# Charge and packing at an antibody interface with a SUF system protein

The site on this FeS assembly SUF system protein from Ignavibacteriota posed a mixed chemical problem. Its helices set aspartates and glutamates among leucines and tyrosines, so an antibody Fv had to cover nonpolar surface while compensating the carboxylates beside it. All structures and outcomes here were computed by structure prediction, and none was measured in an assay.

Target: MRINYKQQQLIDDLFDHIKKKYPEIILKNLDVSPDDPEHIWINVIADMDEDKEIEMMEYSAELEADLLLDYGYRISIMPENPNAVYC

Starting Fv: VH: QVQLQESGPGLVKPSETLSLTCTVSGGSSRYYQDSWIRQPPGKGLEWIGYIRSSGRTNYNPSLKSRVTISVDTAKNQFSLNLNSVTAADTAVYYCARRFNEQDSDGYEYQAKAVWGQGTPVTVSS VL: DIVMTQSPLSLPVTPGEPASMSCRSSQSLLGRFFSDKLDWYLQKPGQSPQLLIYLASNRASGVSDRFSGSGSGTNFTLKISRVEAEDVGVYYCMQRPDGPATFGPGTKVDIK

Folding the sequences together gives this model.
Amino acid sequence: MRINYKQQQLIDDLFDHIKKKYPEIILKNLDVSPDDPEHIWINVIADMDEDKEIEMMEYSAELEADLLLDYGYRISIMPENPNAVYC
Amino acid sequence: QVQLQESGPGLVKPSETLSLTCTVSGGSSRYYQDSWIRQPPGKGLEWIGYIRSSGRTNYNPSLKSRVTISVDTAKNQFSLNLNSVTAADTAVYYCARRFNEQDSDGYEYQAKAVWGQGTPVTVSS
Amino acid sequence: DIVMTQSPLSLPVTPGEPASMSCRSSQSLLGRFFSDKLDWYLQKPGQSPQLLIYLASNRASGVSDRFSGSGSGTNFTLKISRVEAEDVGVYYCMQRPDGPATFGPGTKVDIK
């Protein structure tokens, strides 16, 4: 997976903005969509209820669309099932 | 090469619905934001709303109760419906598309906005 | 609700000289990403608006390097380094947060 300097800046900015509003998320890793090699996934562990997860995803989707329209990069927050993570 | 053209009636009676269509030609962008903007005679620009290629809509709160923006992907068109019009809705109506496109070298992304020529609409009995 | 203001509302200019205009928002436009979501448009007489500057400082494709945008937060400036007769028209700033976009009232640029 190759990520240029600009993409990394946008990835960091998107994650930081989501983390600021939803501090319970934890960065897991970056990945590439199997359906689009230019689509970067920011995989996060999101220990939150379904209503809050939907709210977060709707908030992120607007920021992701802005990145795509302004910069041309497709970058998405991808929440992961918290039941797979034992504390 | 993306071009937008507004079409629809230039005269609408008060209390009726204003319906406009924007036809998009050219371009191959998969991701875009299509907007309606209006300009009353001698006044500034007022954003009405948008629809994104995802289907997500967003409307000016002052107009939200009366506005619907929709898309017909088979015809490459998006439309504005503005219900219950009054003389205050008299304006030139513009459609516009925001998108991003790589340059001819396929290397650098550039944000673009293309506007239609505008269509004057008068609300009068 | 973000209120956009522009000054001056009328800007008489002389070709060959620099010109400057400002745009102010009632709330900071920072904090969505590291760039301010503030764009500048020019509407020449009898024409549709055209994008000049996006994200406060980026020139749109095909826009002369005589135009530059700057500023952040609540204060933004558009500069023309050397005015040409074709630069006449109304210059609008527009903010676009996650909610509805808002245009400023415009700065009308005319030759003296």

Binder residues carry H: (heavy chain) or L: (light chain), and target residues have no prefix. Numbering is sequential along each chain and follows no antibody scheme. Each variant was made from, and compared with, the parent, meaning the best design at that point.

## The Gly72 loop and its neighbouring helices

The first variant combined H:tyrosine 31 to leucine, H:tyrosine 109 to aspartate, L:leucine 55 to methionine and L:arginine 96 to leucine. H:Tyr31 had touched Leu68 and Arg74, and H:Tyr109 had touched Glu38, Tyr71, Gly72 and Tyr73. L:Leu55 had rested against Asp70 and Tyr71, while L:Arg96 formed a salt bridge with Asp70. Predicted binding was greatly reduced, and the complex could not be modelled reliably. Losing a cation and adding an anion plausibly suited this acidic site poorly, but no individual swap could be blamed.

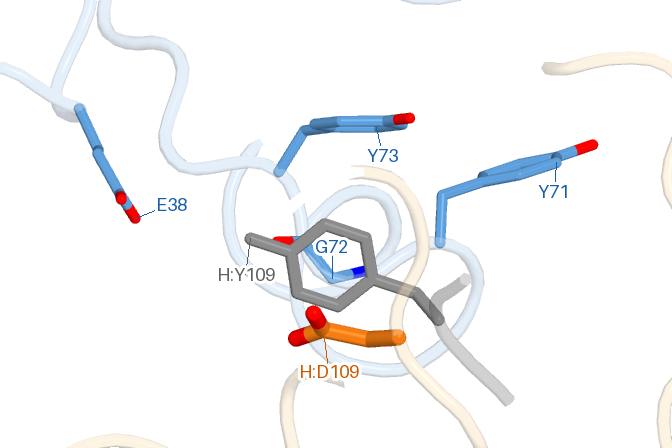
H:tyrosine 109 to aspartate near Glu38, Tyr71, Gly72 and Tyr73, with the old side chain gray, the new one orange and target residues blue. Here and below, any dashes link polar atoms that lie close in one sampled model; the text goes by what most predictions agree on, which may be fewer bonds.

L:serine 35 to aspartate changed a CDR-L1 residue hydrogen-bonded to Tyr71. Predicted binding improved, and this variant became the parent. The bond survived, L:Phe33 reached Leu10, and L:Asp98 no longer lay close to the like-charged Asp66. A carboxylate may accept the tyrosine's hydrogen bond more strongly, although its own proximity to Asp70 made the explanation incomplete.

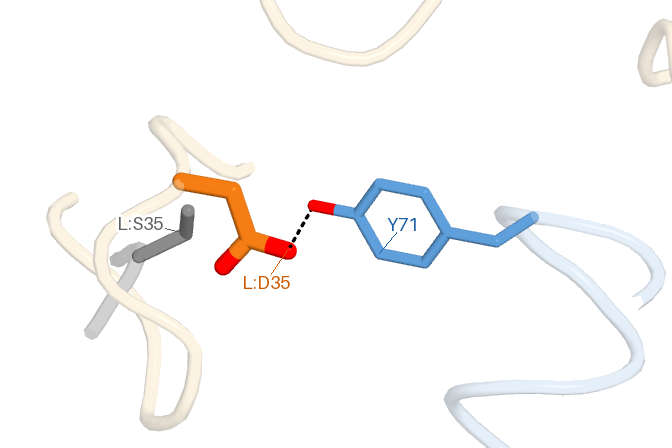
L:serine 35 to aspartate beside Tyr71.

In CDR-H3, H:glutamine 102 to lysine accompanied H:tyrosine 109 to asparagine. The glutamine had only grazed Glu38, whereas the tyrosine hydrogen-bonded to it and lay along Tyr71 to Tyr73. The pair improved predicted binding and was carried forward. H:Lys102 formed a salt bridge with Glu38, and H:Asn109 bonded to the backbone of Tyr71 and Gly72. They seemed to divide the tyrosine's work between them, though their separate contributions were unknown.

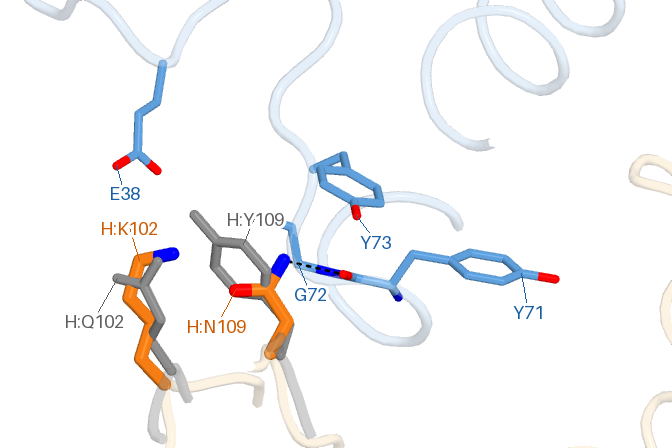
H:tyrosine 109 to asparagine and H:glutamine 102 to lysine near Glu38, Tyr71, Gly72 and Tyr73.

H:arginine 52 to glutamate was then paired with H:asparagine 109 to aspartate. The arginine had bridged Glu62 and Asp66 and touched Ala65, while the asparagine held the Tyr71 and Gly72 backbone. Predicted binding was reduced. Both new acids made only faint contact, and H:Arg98 lost its salt bridge to Asp70. Charge repulsion was a likely cause, as was the inability of ionized aspartate to donate hydrogen bonds to backbone carbonyls.

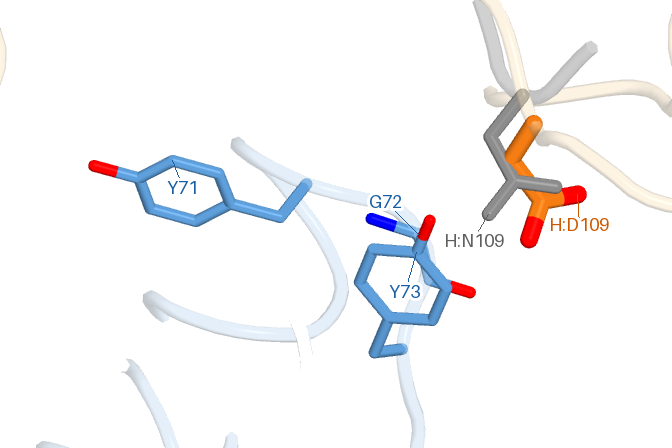
H:asparagine 109 to aspartate beside Tyr71, Gly72 and Tyr73.

The next variant carried H:asparagine 100 to methionine, H:asparagine 109 to tryptophan, L:arginine 32 to lysine and L:proline 100 to threonine. H:Asn100 had bonded to the Leu69 backbone and touched Gly72, and H:Asn109 had bonded to the adjoining backbone. L:Arg32 had contacted His17, Tyr59 and Leu63, while L:Pro100 had no lasting target contact.

Predicted binding was improved, and the new parent kept all these swaps. H:Met100 spread across Leu69 to Gly72, while H:Trp109 covered Tyr71 to Tyr73 and retained a bond to the Gly72 backbone. L:Lys32 kept His17 and Leu63 but lost Tyr59, and L:Thr100 stayed clear of the target. Broader nonpolar coverage may have helped, but no swap was isolated.

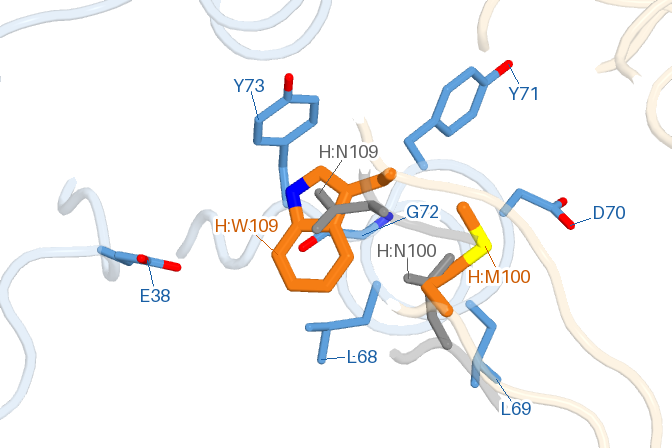
H:asparagine 100 to methionine and H:asparagine 109 to tryptophan near Glu38 and Leu68 through Tyr73.

## The helical face and its borders

H:arginine 52 to serine removed a CDR-H2 side chain that now bridged Asp66 and leaned against Leu69. Predicted binding was essentially unchanged, so the parent stayed. Serine made no lasting contact, but H:Gln33 met Leu69. The salt bridge appeared dispensable, perhaps because L:Lys37 also paired with Asp66.

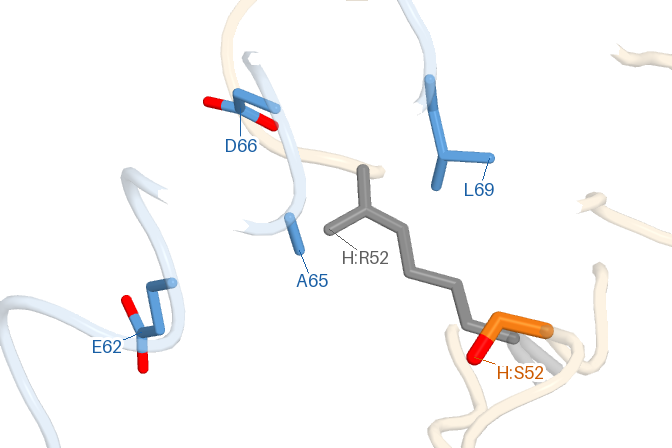
H:arginine 52 to serine near Glu62, Ala65, Asp66 and Leu69.

Another variant joined H:tyrosine 31 to valine, H:tyrosine 107 to tryptophan, L:aspartate 35 to glutamate and L:leucine 55 to aspartate. H:Tyr31 had contacted Leu68 and Arg74, H:Tyr107 nothing consistently, and L:Leu55 both Asp70 and Tyr71. In this parent, L:Asp35 bridged Lys6 as well as bonding to Tyr71. Predicted binding fell sharply. H:Val31 touched Leu68 and Leu69, H:Trp107 brushed Asn4 and Tyr73, and L:Glu35 kept Lys6 but lost the hydrogen bond. L:Asp55 largely withdrew, and L:Lys37 lost Asp66. Replacing leucine with an acid beside Asp70 was a plausible, unisolated cause.

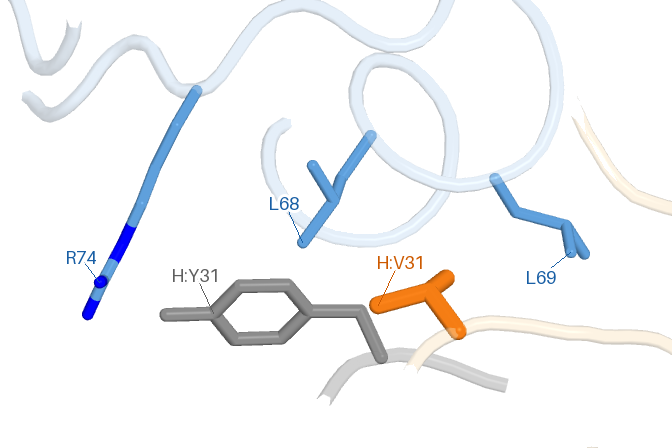
H:tyrosine 31 to valine near Leu68, Leu69 and Arg74.

L:phenylalanine 33 to tryptophan came with L:tyrosine 54 to glutamate. The phenylalanine had nestled among Leu10, Asp13, Leu14, Leu63, Leu67 and Tyr71, while the framework tyrosine skimmed Asp70. A large reduction in predicted binding followed. L:Trp33 gained His17 but lost Leu10, L:Glu54 made no stable contact, and the bridge from L:Lys37 to Asp66 disappeared. Either an oversized ring or added negative charge near Asp70 could have been responsible.

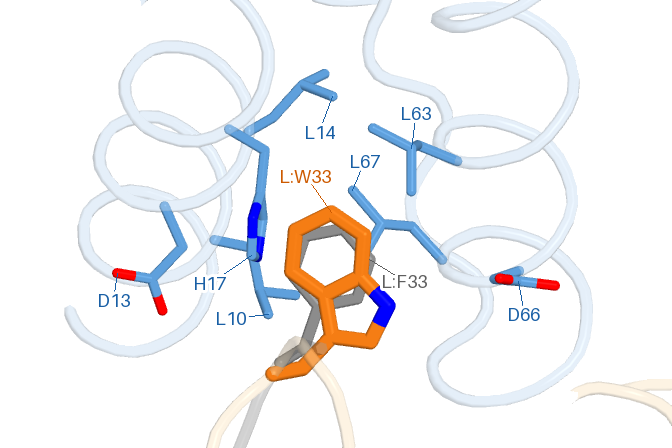
L:phenylalanine 33 to tryptophan among Leu10, Asp13, Leu14, His17, Leu63, Asp66 and Leu67.

H:tryptophan 109 to arginine replaced the ring covering Tyr71, Gly72 and Tyr73. Predicted binding held level, and tryptophan was retained. Arginine lost Tyr71 but kept Tyr73 and the Gly72 backbone bond, and it added a salt bridge to Glu38. Charge pairing apparently compensated for lost packing.

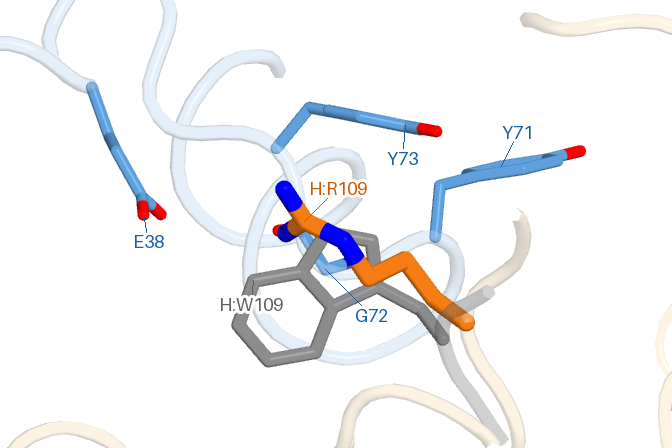
H:tryptophan 109 to arginine near Glu38, Tyr71, Gly72 and Tyr73.

H:tyrosine 31 to aspartate altered the CDR-H1 residue that lay against Leu68 and hydrogen-bonded to Arg74. It left predicted binding about the same and was not adopted. The aspartate still touched Leu68 and formed a salt bridge with Arg74, suggesting that an acid could stand in for the ring where the target offered a positive charge.

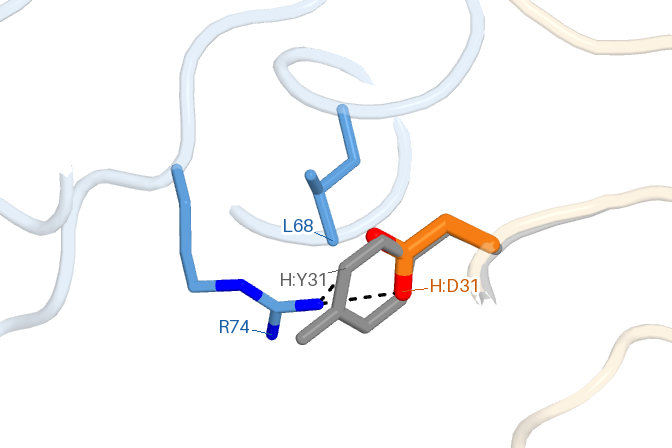
H:tyrosine 31 to aspartate beside Leu68 and Arg74.

## Around Leu69, Asp70 and Tyr71

L:leucine 55 to tryptophan enlarged the CDR-L2 side chain resting against Asp70 and Tyr71. This reduced predicted binding. The ring touched the same residues, but H:Arg98 lost Asp70, H:Met100 lost Leu69, and L:Lys32 no longer lay against His17. The extra bulk seemed to shift contacts across both chains.

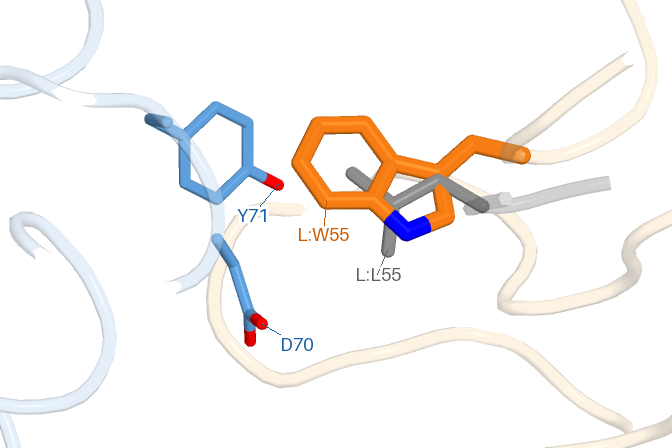
L:leucine 55 to tryptophan beside Asp70 and Tyr71.

H:arginine 52 to tyrosine again changed the residue contacting Asp66 and Leu69. There was no appreciable change in predicted binding, and the parent stood. Tyrosine preserved the Leu69 contact without the salt bridge, supporting the inference that this position did not need a cation.

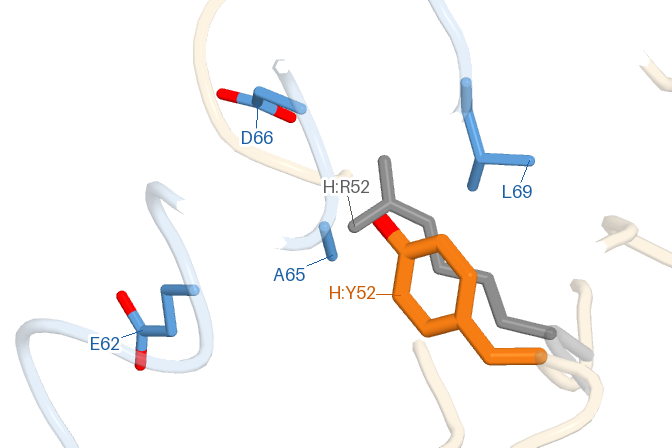
H:arginine 52 to tyrosine near Glu62, Ala65, Asp66 and Leu69.

H:tyrosine 32 to lysine and H:arginine 52 to threonine were combined with L:leucine 55 to isoleucine and L:arginine 96 to leucine. H:Tyr32 had grazed Leu69, H:Arg52 had met Asp66 and Leu69, L:Leu55 had touched Asp70 and Tyr71, and L:Arg96 had bridged Asp70. Predicted binding dropped steeply. H:Lys32 and L:Ile55 kept their predecessors' contacts, but H:Thr52 and L:Leu96 disengaged, and H:Arg98 also released Asp70. Since H:Arg52 had been replaceable, the loss of charge pairing at Asp70 was the stronger suspect, though it was not tested alone.

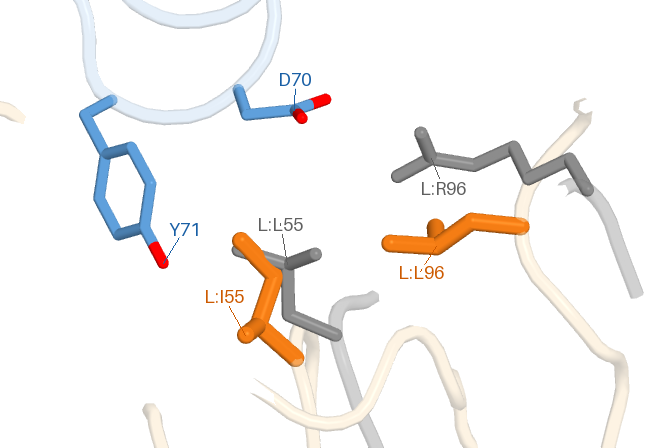
L:leucine 55 to isoleucine and L:arginine 96 to leucine near Asp70 and Tyr71.

H:tyrosine 31 to proline and H:methionine 100 to tryptophan changed the residues covering Leu68 and Arg74, and Leu69 through Gly72, respectively. Together they reduced predicted binding. Proline kept only Leu68. Tryptophan matched methionine's contacts and bonded to the Leu69 backbone, yet H:Arg52 and H:Arg98 lost their salt bridges and H:Trp109 left Tyr71. Crowding in CDR-H3 or the loss of Arg74 might have explained the decline.

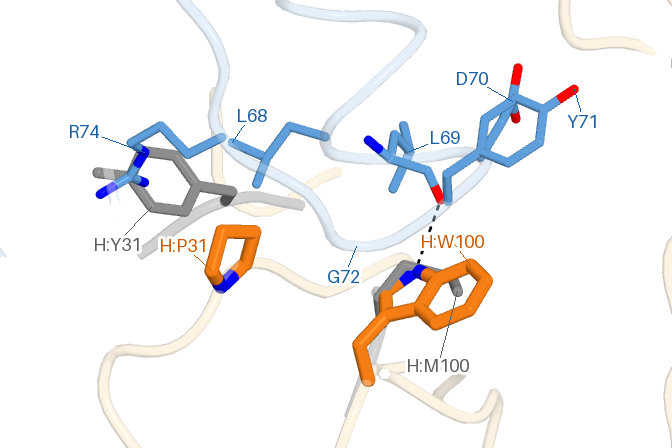
H:methionine 100 to tryptophan and H:tyrosine 31 to proline near Leu68 through Gly72 and Arg74.

L:leucine 55 to proline placed a rigid residue where leucine had met Asp70 and Tyr71. By itself, it greatly reduced predicted binding. Proline made no sustained contact, L:Phe33 lost Tyr71, and L:Lys37 lost Asp66. Its short reach and constrained backbone probably removed support for the neighbouring CDR-L1.

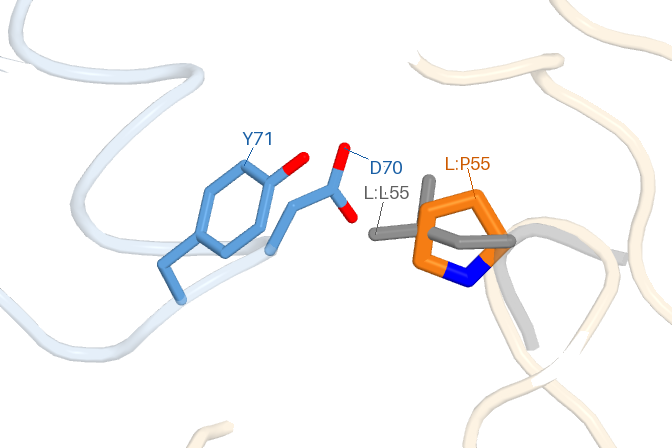
L:leucine 55 to proline near Asp70 and Tyr71.

## The light chain at Asp13 and Tyr71

L:phenylalanine 34 to asparagine replaced a ring lying against Asp13. Predicted binding was effectively unchanged, and the swap was not kept. Asparagine hydrogen-bonded to Asp13 instead, suggesting that polar and aromatic contacts served comparably there.

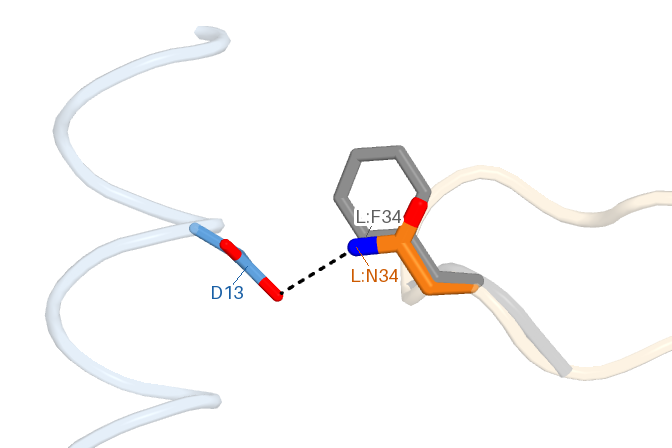
L:phenylalanine 34 to asparagine beside Asp13.

L:leucine 55 to tyrosine put a phenol in place of the aliphatic contact with Asp70 and Tyr71. Predicted binding was reduced. Tyrosine kept both partners and added a hydrogen bond to the Asp70 backbone, but H:Arg98, H:Met100 and L:Lys32 suffered the same losses as with tryptophan. The new bond apparently could not repay the cost of accommodating a ring.

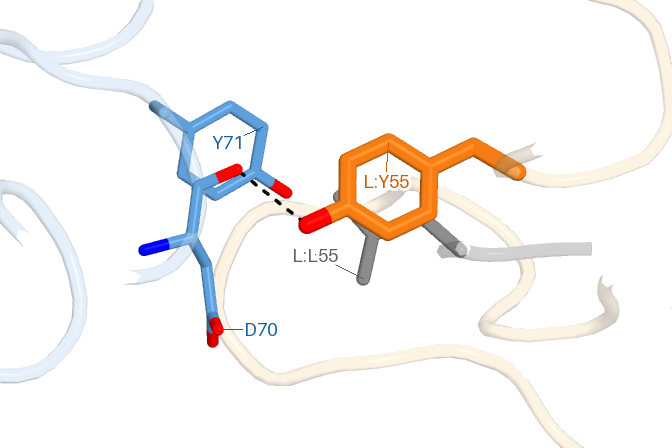
L:leucine 55 to tyrosine beside Asp70 and Tyr71.

## What the target asks of a binder

The best design carried H:Met100, H:Lys102, H:Trp109, L:Lys32, L:Asp35 and L:Thr100. Its predicted binding was greatly improved over the start, and its interface was modelled with confidence.

Final Fv: VH: QVQLQESGPGLVKPSETLSLTCTVSGGSSRYYQDSWIRQPPGKGLEWIGYIRSSGRTNYNPSLKSRVTISVDTAKNQFSLNLNSVTAADTAVYYCARRFMEKDSDGYEWQAKAVWGQGTPVTVSS VL: DIVMTQSPLSLPVTPGEPASMSCRSSQSLLGKFFDDKLDWYLQKPGQSPQLLIYLASNRASGVSDRFSGSGSGTNFTLKISRVEAEDVGVYYCMQRPDGTATFGPGTKVDIK

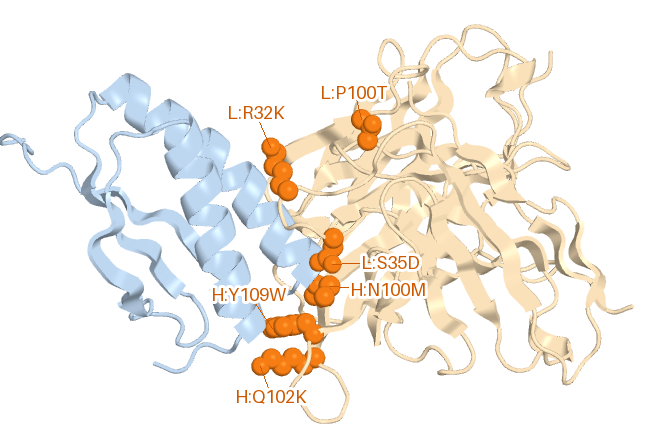
The final complex, with the target pale blue, the binder pale orange and side chains differing from the start as orange spheres.

The predictions favored cations around Asp66 and Asp70, supplied by H:Arg98, L:Lys37 and L:Arg96. Every variant that lost the H:Arg98 bridge to Asp70 or the L:Lys37 bridge to Asp66 had reduced predicted binding. Beside these charges, they favored leucine at L:55, a hydrogen-bonding aspartate at L:35, and retention of L:Phe33 among the target's leucines. Along the Gly72 loop, the favored combination was flexible, nonpolar H:Met100, a cation at H:102 facing Glu38, and a large hydrogen-bond donor, tryptophan or arginine, at H:109.

Other positions were more permissive: H:31 accepted aspartate, H:52 serine or tyrosine, and L:34 asparagine. The predictions argued most directly against tryptophan, tyrosine or proline at L:55. From combined swaps alone, they also discouraged removing L:Arg96, enlarging L:Phe33 or H:Met100, and placing acids at H:52, H:109, L:54 or L:55, close to the target's own carboxylates.